The binder in this study covered a mostly helical surface on a stress-response A/B barrel domain-containing protein from Microbotryomycetes. The surface extended onto a neighbouring strand and mixed nonpolar side chains with polar and charged ones.

Target sequence: MVVHHIVLFKLKPELTQEQRDTFLPICQEGLAKVPYGTSDAMGPPIYDAKAAGYEYGLYRQLKDIEEFQAYRACPEHMSLITGIVAERVAEMVSFQIEA

Starting binder, a 79-residue miniprotein: SPEEAQLLKDADAVLATGDYVATFAFAAYLINKAEMEKDPSKKAFLENLTESVKLKFQERGIGGKTPEQIDHIFKLLHT

Predicted structure:
């Protein structure tokens, strides 16, 4: 079954405006290098008032749980986690469903 | 067990490289295995090995990261 992978991000409050503005395009560029998953979407919430303080969402499809595990552990994904995500993200929530 | 002995060797080998990204990739692999593991004893082994890798990463200063930065990254890997 397809894995629907959802991540919500809260950025660090001390970031400069440039660091806040560049988070999305840098993450999109990095995610394009990841060899696992399809149907990417990333962006801010349409409704800030309903977003519980989350500033960005990410959606990606993996064909099954095995591909999701490969996605999590691959060097391209790890470069994002250990780079821009660790540097700029204060909190994140990860949520996966099979459908 | 033979599988556990091999994982200990693999952990030592990756830590010896000093390769920042490769070591985090191995840690993510261990976390994935632990999350899928149903046997409590095998799960505990994987979790303990993950913690050991983290502590050695912090001790050796791989990638020039502080212990606090490494803690943050490992929390993200569990997310």
């Amino acid at each position: 079954m397809v894995v629907h992978h959802i991540v919500l991000f809260k950025l660090k409050p001390e970031l400069t405006q440039e660091q806040r503005d560049t988070f999305l395009p840098i993450c999109q560029e990095g995610l394009a290098k990841v060899p696992y998953g399809t149907s990417d979407a990333m962006g801010p919430p349409i409704y800030d008032a309903k977003a519980a303080g989350y500033e960005y969402g990410l959606y990606r499809q993996l064909k099954d749980i095995e591909e999701f595990q490969a996605y999590r552990a691959c060097p391209e994904h790890m470069s994002l986690i250990t780079g821009i995500v660790a540097e700029r993200v204060a909190e994140m929530v990860s949520f996966q469903i099979e459908a | 067990s033979p599988e556990e002995a091999q994982l200990l060797k693999d952990a030592d080998a990756v830590l010896a490289t000093g390769d920042y990204v490769a070591t985090f990739a191995f840690a993510a692999y261990l976390i994935n295995k632990a999350e899928m593991e149903k046997d409590p004893s095998k799960k505990a082994f994987l979790e303990n090995l993950t913690e050991s890798v983290k502590l050695k990463f912090q001790e050796r200063g791989i990638g020039g990261k502080t212990p606090e930065q490494i803690d943050h990254i490992f929390k993200l890997l569990h997310t």

All structures and binding outcomes here were computed predictions, and none was measured in an experiment. Each round changed the parent sequence, meaning the best design up to that point. Changes always refer to the binder, and target residues are identified as such.

## Round 1: F24D

F24D replaced an aromatic ring in helix 2 with a short acidic side chain. The starting binder could not be placed reliably on the target, so the partners of F24 were unknown. The change was predicted to be harmful. Placement remained uncertain, though the cost of stripping water from a charged group is one possible reason.

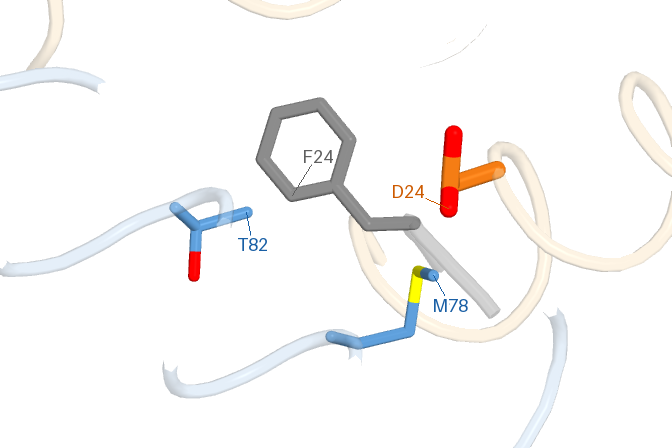
F24D near target M78 and T82, with the old side chain gray, the new one orange and target residues blue. These views use one predicted model apiece and draw its polar contacts as dashes; the text follows the consensus of the predictions, so the two can differ.

## Round 2: A28K and L76V

A28K put a long, positive side chain in helix 2, while L76V shortened a nonpolar one in helix 4. Neither original residue had dependable contacts. The pair underperformed in silico. No clear binding arrangement emerged, and either change could have been responsible.

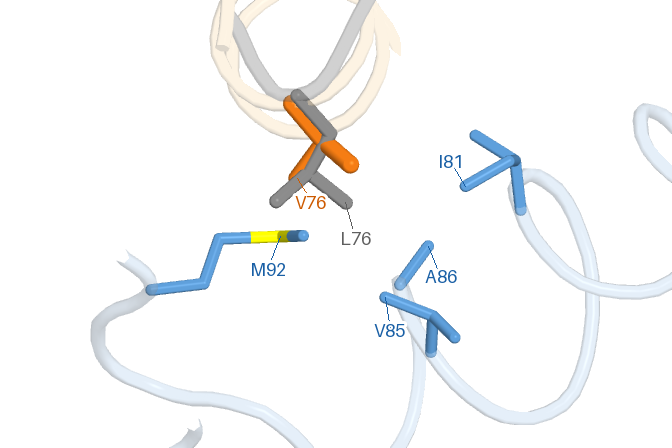
L76V beside target I81, V85, A86 and M92.

## Round 3: E35D

E35D shortened an acidic residue in helix 2, whose partners were undefined, by one carbon. It was predicted to be harmless but brought no gain, so E35 stayed. With both versions poorly placed, the tie revealed little about the preferred length.

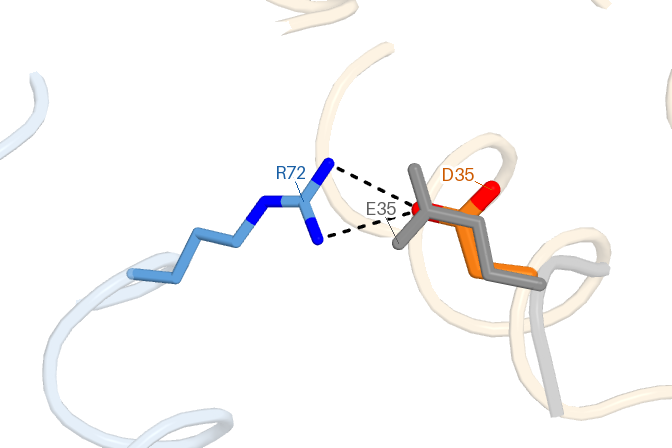
E35D shown with target R72.

## Round 4: H72K

In helix 4, H72K exchanged a ring with no established contacts for a flexible chain ending in an amine. The variant was about level with the parent sequence by the score and was set aside. Lysine did not settle the binder's position.

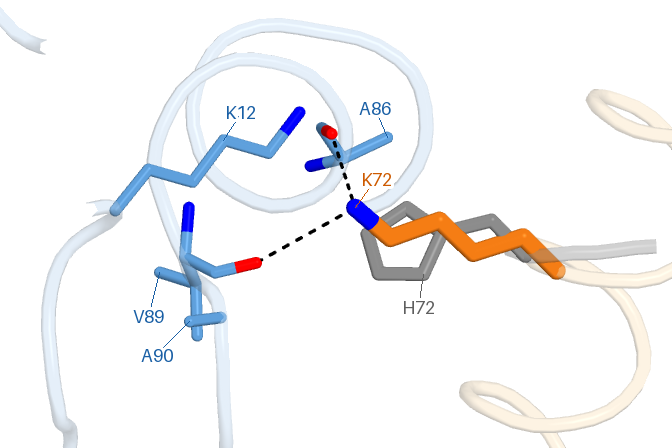
H72K with target K12, A86, V89 and A90.

## Round 5: A28S

A28S added a hydroxyl to a small helix 2 residue whose contacts were unresolved. Predicted binding was essentially unchanged, and A28 was retained. The model offered no trustworthy view of what the hydroxyl touched.

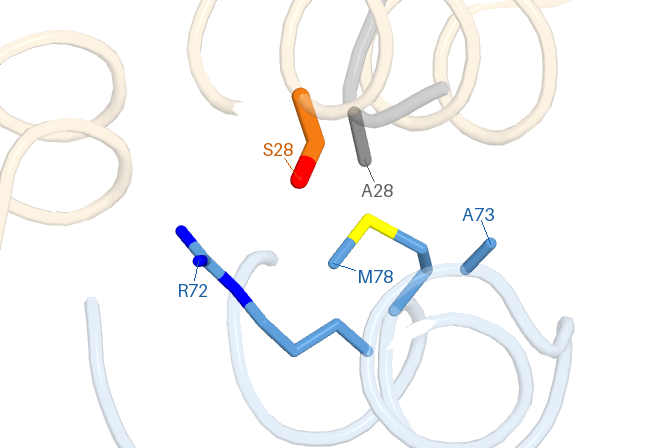
A28S near target R72, A73 and M78.

## Round 6: A25N

A25N introduced a polar amide at another helix 2 alanine without known partners. The result was neither a predicted gain nor a loss, and the parent sequence stood. Asparagine can donate and accept hydrogen bonds, but the binder still lacked a convincing placement.

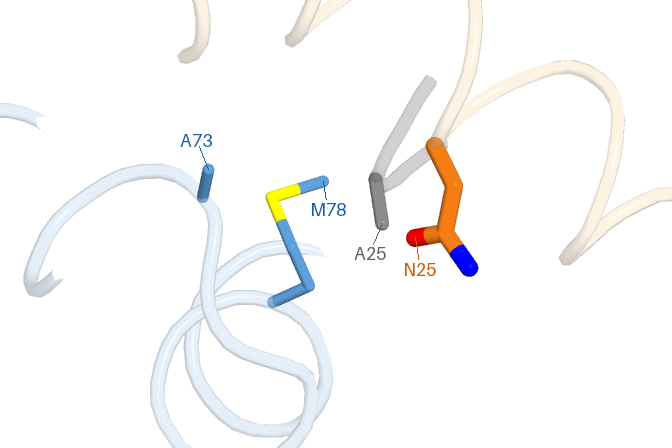
A25N beside target A73 and M78.

## Round 7: A25L and H72A

A25L added nonpolar bulk to helix 2, and H72A removed the histidine ring from helix 4. Contacts could not be assigned to either old residue. Together they were predicted to diminish binding. Crowding or a lost polar group might have mattered, but the uncertain structure could not distinguish these possibilities.

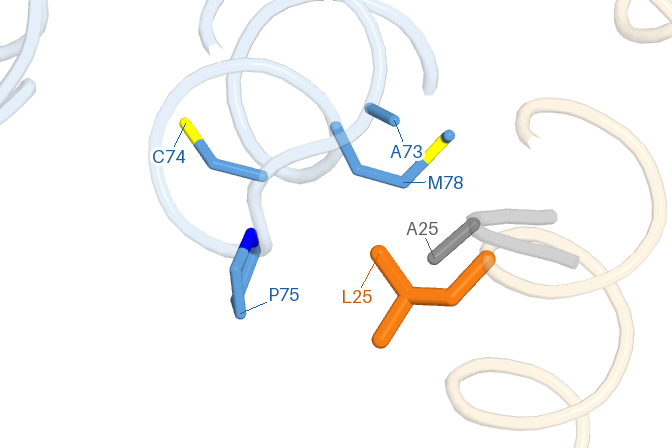
A25L with target A73, C74, P75 and M78.

## Round 8: A25S

A25S gave the same alanine, still without defined contacts, a hydroxyl group. This variant outperformed the start in silico and became the parent sequence.

The binder now had a credible position, with S25 hydrogen bonding to the backbone of target A73. Serine probably offered a polar group at a suitable distance. Alanine lacks one, and the longer asparagine had brought no benefit, suggesting that size mattered along with polarity.

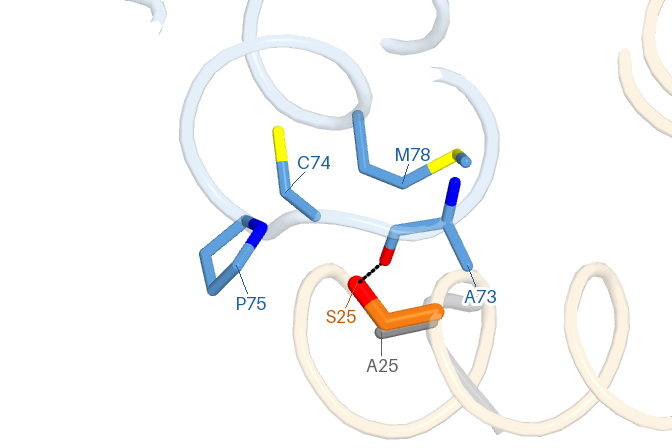
A25S with target A73, C74, P75 and M78.

## Round 9: V21Y

V21Y enlarged a helix 2 valine that nestled against target P75 and M78. The change was a predicted loss. Tyrosine lay against target S79 instead, while binder N32 and M36 gained contacts with target R72 and I65, respectively. The compact valine probably fitted the proline and methionine surface in a way these new contacts could not replace.

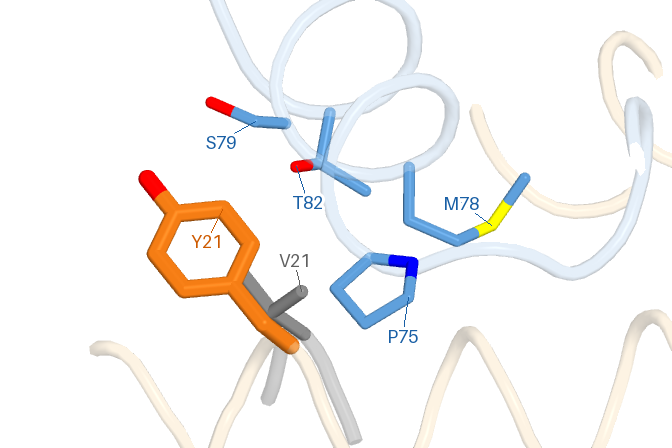
V21Y near target P75, M78, S79 and T82.

## Round 10: Y20L

Y20L put a smaller, aliphatic side chain in place of a helix 2 tyrosine resting on target T82. It was predicted to boost binding and was carried forward with S25.

Leucine kept the contact with target T82. Elsewhere, the backbone of binder N32 gained a hydrogen bond to target Q69, while that of binder L77 lost one to target R72. Leucine may have let the helix sit more comfortably, although this exchange of contacts did not clearly explain the gain.

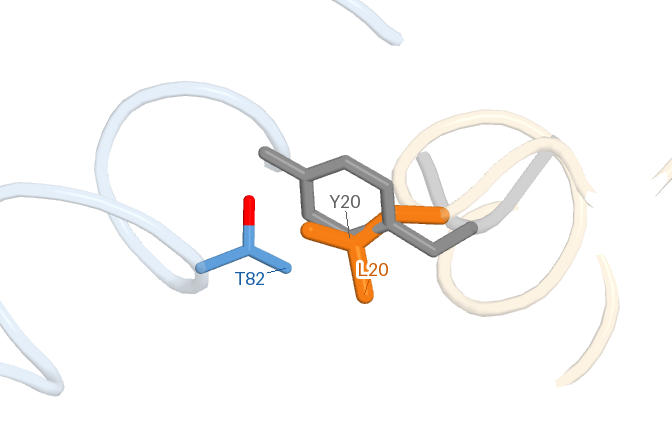
Y20L beside target T82.

## Round 11: Y29M and H72M

Methionine replaced both Y29 in helix 2, which only grazed target A73, and H72 in helix 4. The histidine had leaned on target A86 and hydrogen bonded to the backbones of target A86 and V89. The variant was inferior by the score.

M29 still grazed target A73, and M72 merely brushed target V85 and V89. Binder L76 lost its packing with target V85 and A86, as did binder T79 with target M92. New hydrogen bonds joined binder E35 to target Q69 and binder K65 to the backbone of target T82. Methionine cannot reproduce histidine's hydrogen bonds, making H72M the likelier cause, though it was not tested alone.

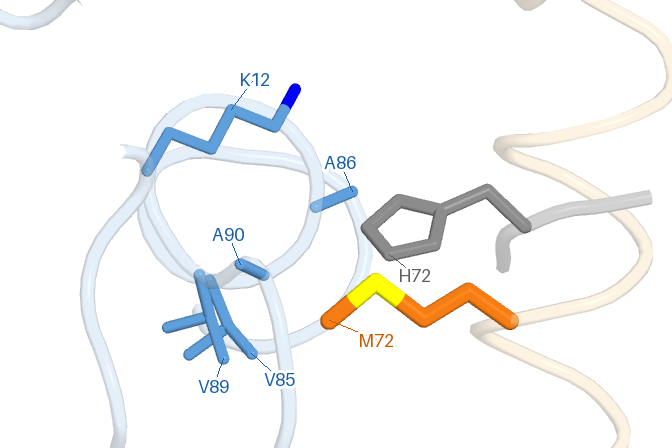
H72M with target K12, V85, A86, V89 and A90.

## Round 12: S25D and L76V

S25D replaced the serine bonded to the backbone of target A73, and L76V shortened a leucine seated against target I81, V85, A86 and M92. The predicted loss was large.

The binder could no longer be positioned reliably. Charged aspartate cannot donate a hydrogen bond as serine does, and valine has less reach than leucine and favors helices less. Both helices may therefore have lost an anchor, but the separate effects were unknown.

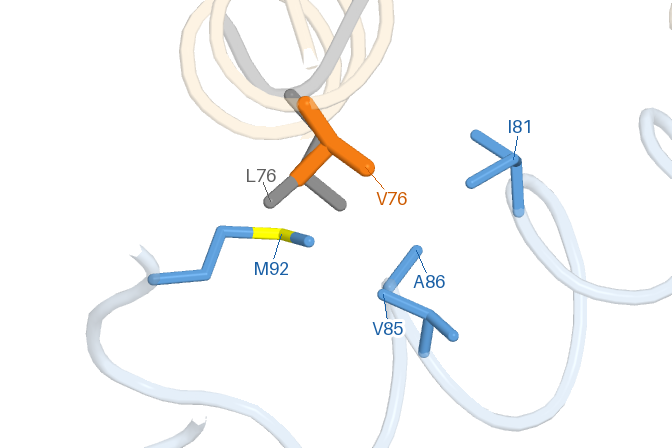
L76V among target I81, V85, A86 and M92.

## Round 13: K65N

K65N removed the charge from a loop residue that made only glancing contact with target T82. It was predicted to be harmless, with no advantage, so the parent sequence kept K65. Asparagine had no persistent target contact, suggesting that this position contributed little.

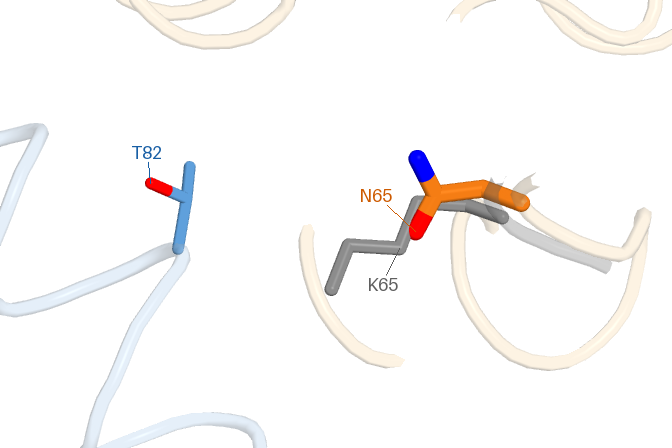
K65N shown with target T82.

## Round 14: L77Y

L77Y introduced an aromatic ring where a helix 4 leucine lay against target M78. The variant underperformed in silico.

Tyrosine touched target M78 and R72, and its backbone hydrogen bonded to the latter. Binder H72 also reached target A90. However, hydrogen bonds from binder S25 to target A73 and from the binder N32 backbone to target Q69 disappeared, along with packing between binder T79 and target M92. The larger ring probably shifted the binder, gaining local contact at the expense of other anchors.

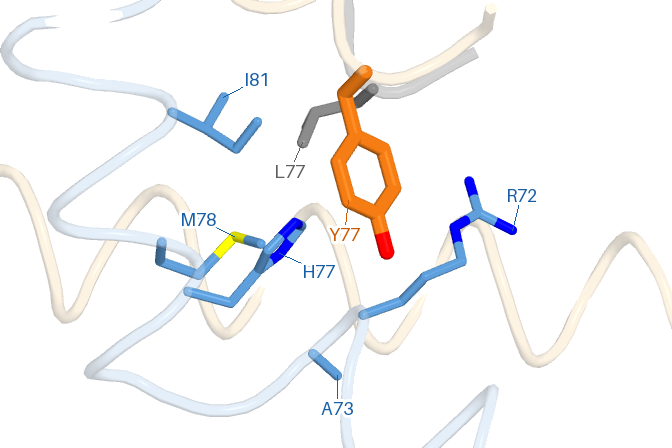
Binder L77Y with target R72, A73, H77, M78 and I81.

## Round 15: E35Q and K65S

E35Q neutralized the helix 2 glutamate that formed a salt bridge with target R72. K65S shortened the loop lysine that skimmed target T82. The pair was predicted to be very harmful.

Q35 held target R72 through a hydrogen bond, and S65 had no lasting target contact. Binder N32 gained packing with target R72 but lost its backbone hydrogen bond to target Q69, while the binder L77 backbone regained its bond to target R72. Since replacing K65 with asparagine had mattered little, the missing salt bridge was the more plausible cause, though E35Q was not isolated.

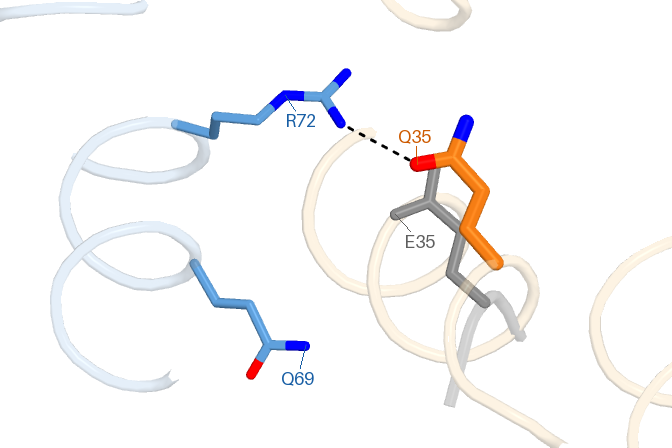
E35Q near target Q69 and R72.

## Round 16: F24A and T79Q

F24A removed a helix 2 ring that contacted target M78 and T82. T79Q lengthened the binder's terminal residue, which lay along target M92, V93 and S94. The variant was far superior by the score, and both changes were kept.

A24 still touched target M78, while Q79 retained contact with target M92 and used its own backbone to hydrogen bond to target S94. Binder A28 now met target M78, binder H72 reached target A90, and the binder L77 backbone bonded to target R72. Binder I73 lost contact with target T82 and A86.

Alanine may have let helix 2 settle closer without the charge that aspartate had introduced, and glutamine may have improved the fit along the strand. Neither change could be credited alone.

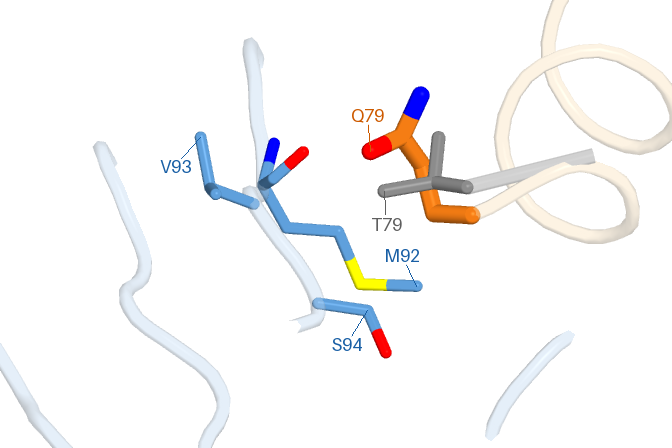
T79Q beside target M92, V93 and S94.

## What the predictions favored

The best design carried Y20L, F24A, A25S and T79Q. It far outperformed the start in silico and had a confidently modelled interface.

Final sequence: SPEEAQLLKDADAVLATGDLVATASFAAYLINKAEMEKDPSKKAFLENLTESVKLKFQERGIGGKTPEQIDHIFKLLHQ

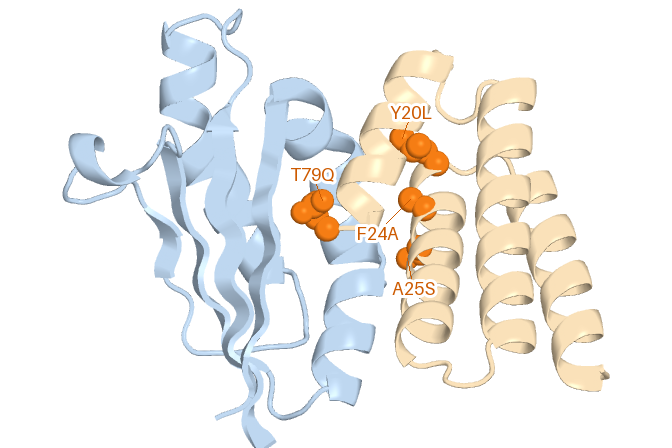
The final complex, with the target pale blue, the binder pale orange and side chains that differ from the start as orange spheres.

On helix 2, the predictions favored small or aliphatic residues against the target's helical surface: L20 on target T82, V21 on target P75 and M78, and A24 and A28 around target M78. Polar anchors accompanied them. A short donor, S25, reached the backbone of target A73, the N32 amide engaged target Q69 and R72, and acidic E35 paired with target R72.

On helix 4 and the tail, they favored hydrogen bonds from H72 to the backbones of target A86 and V89, with L76 covering target V85, A86 and M92. L77 rested on target M78, and Q79 followed the target strand at M92 and S94.

The clearest things to avoid were tyrosine at binder position 21 or 77 and aspartate at 24. Paired changes also argued, less directly, against bulk or charge at 25 and 28, neutralizing E35, making position 72 nonpolar and shortening L76. Overall, the predictions favored compact nonpolar packing that left the polar anchors within reach of their partners.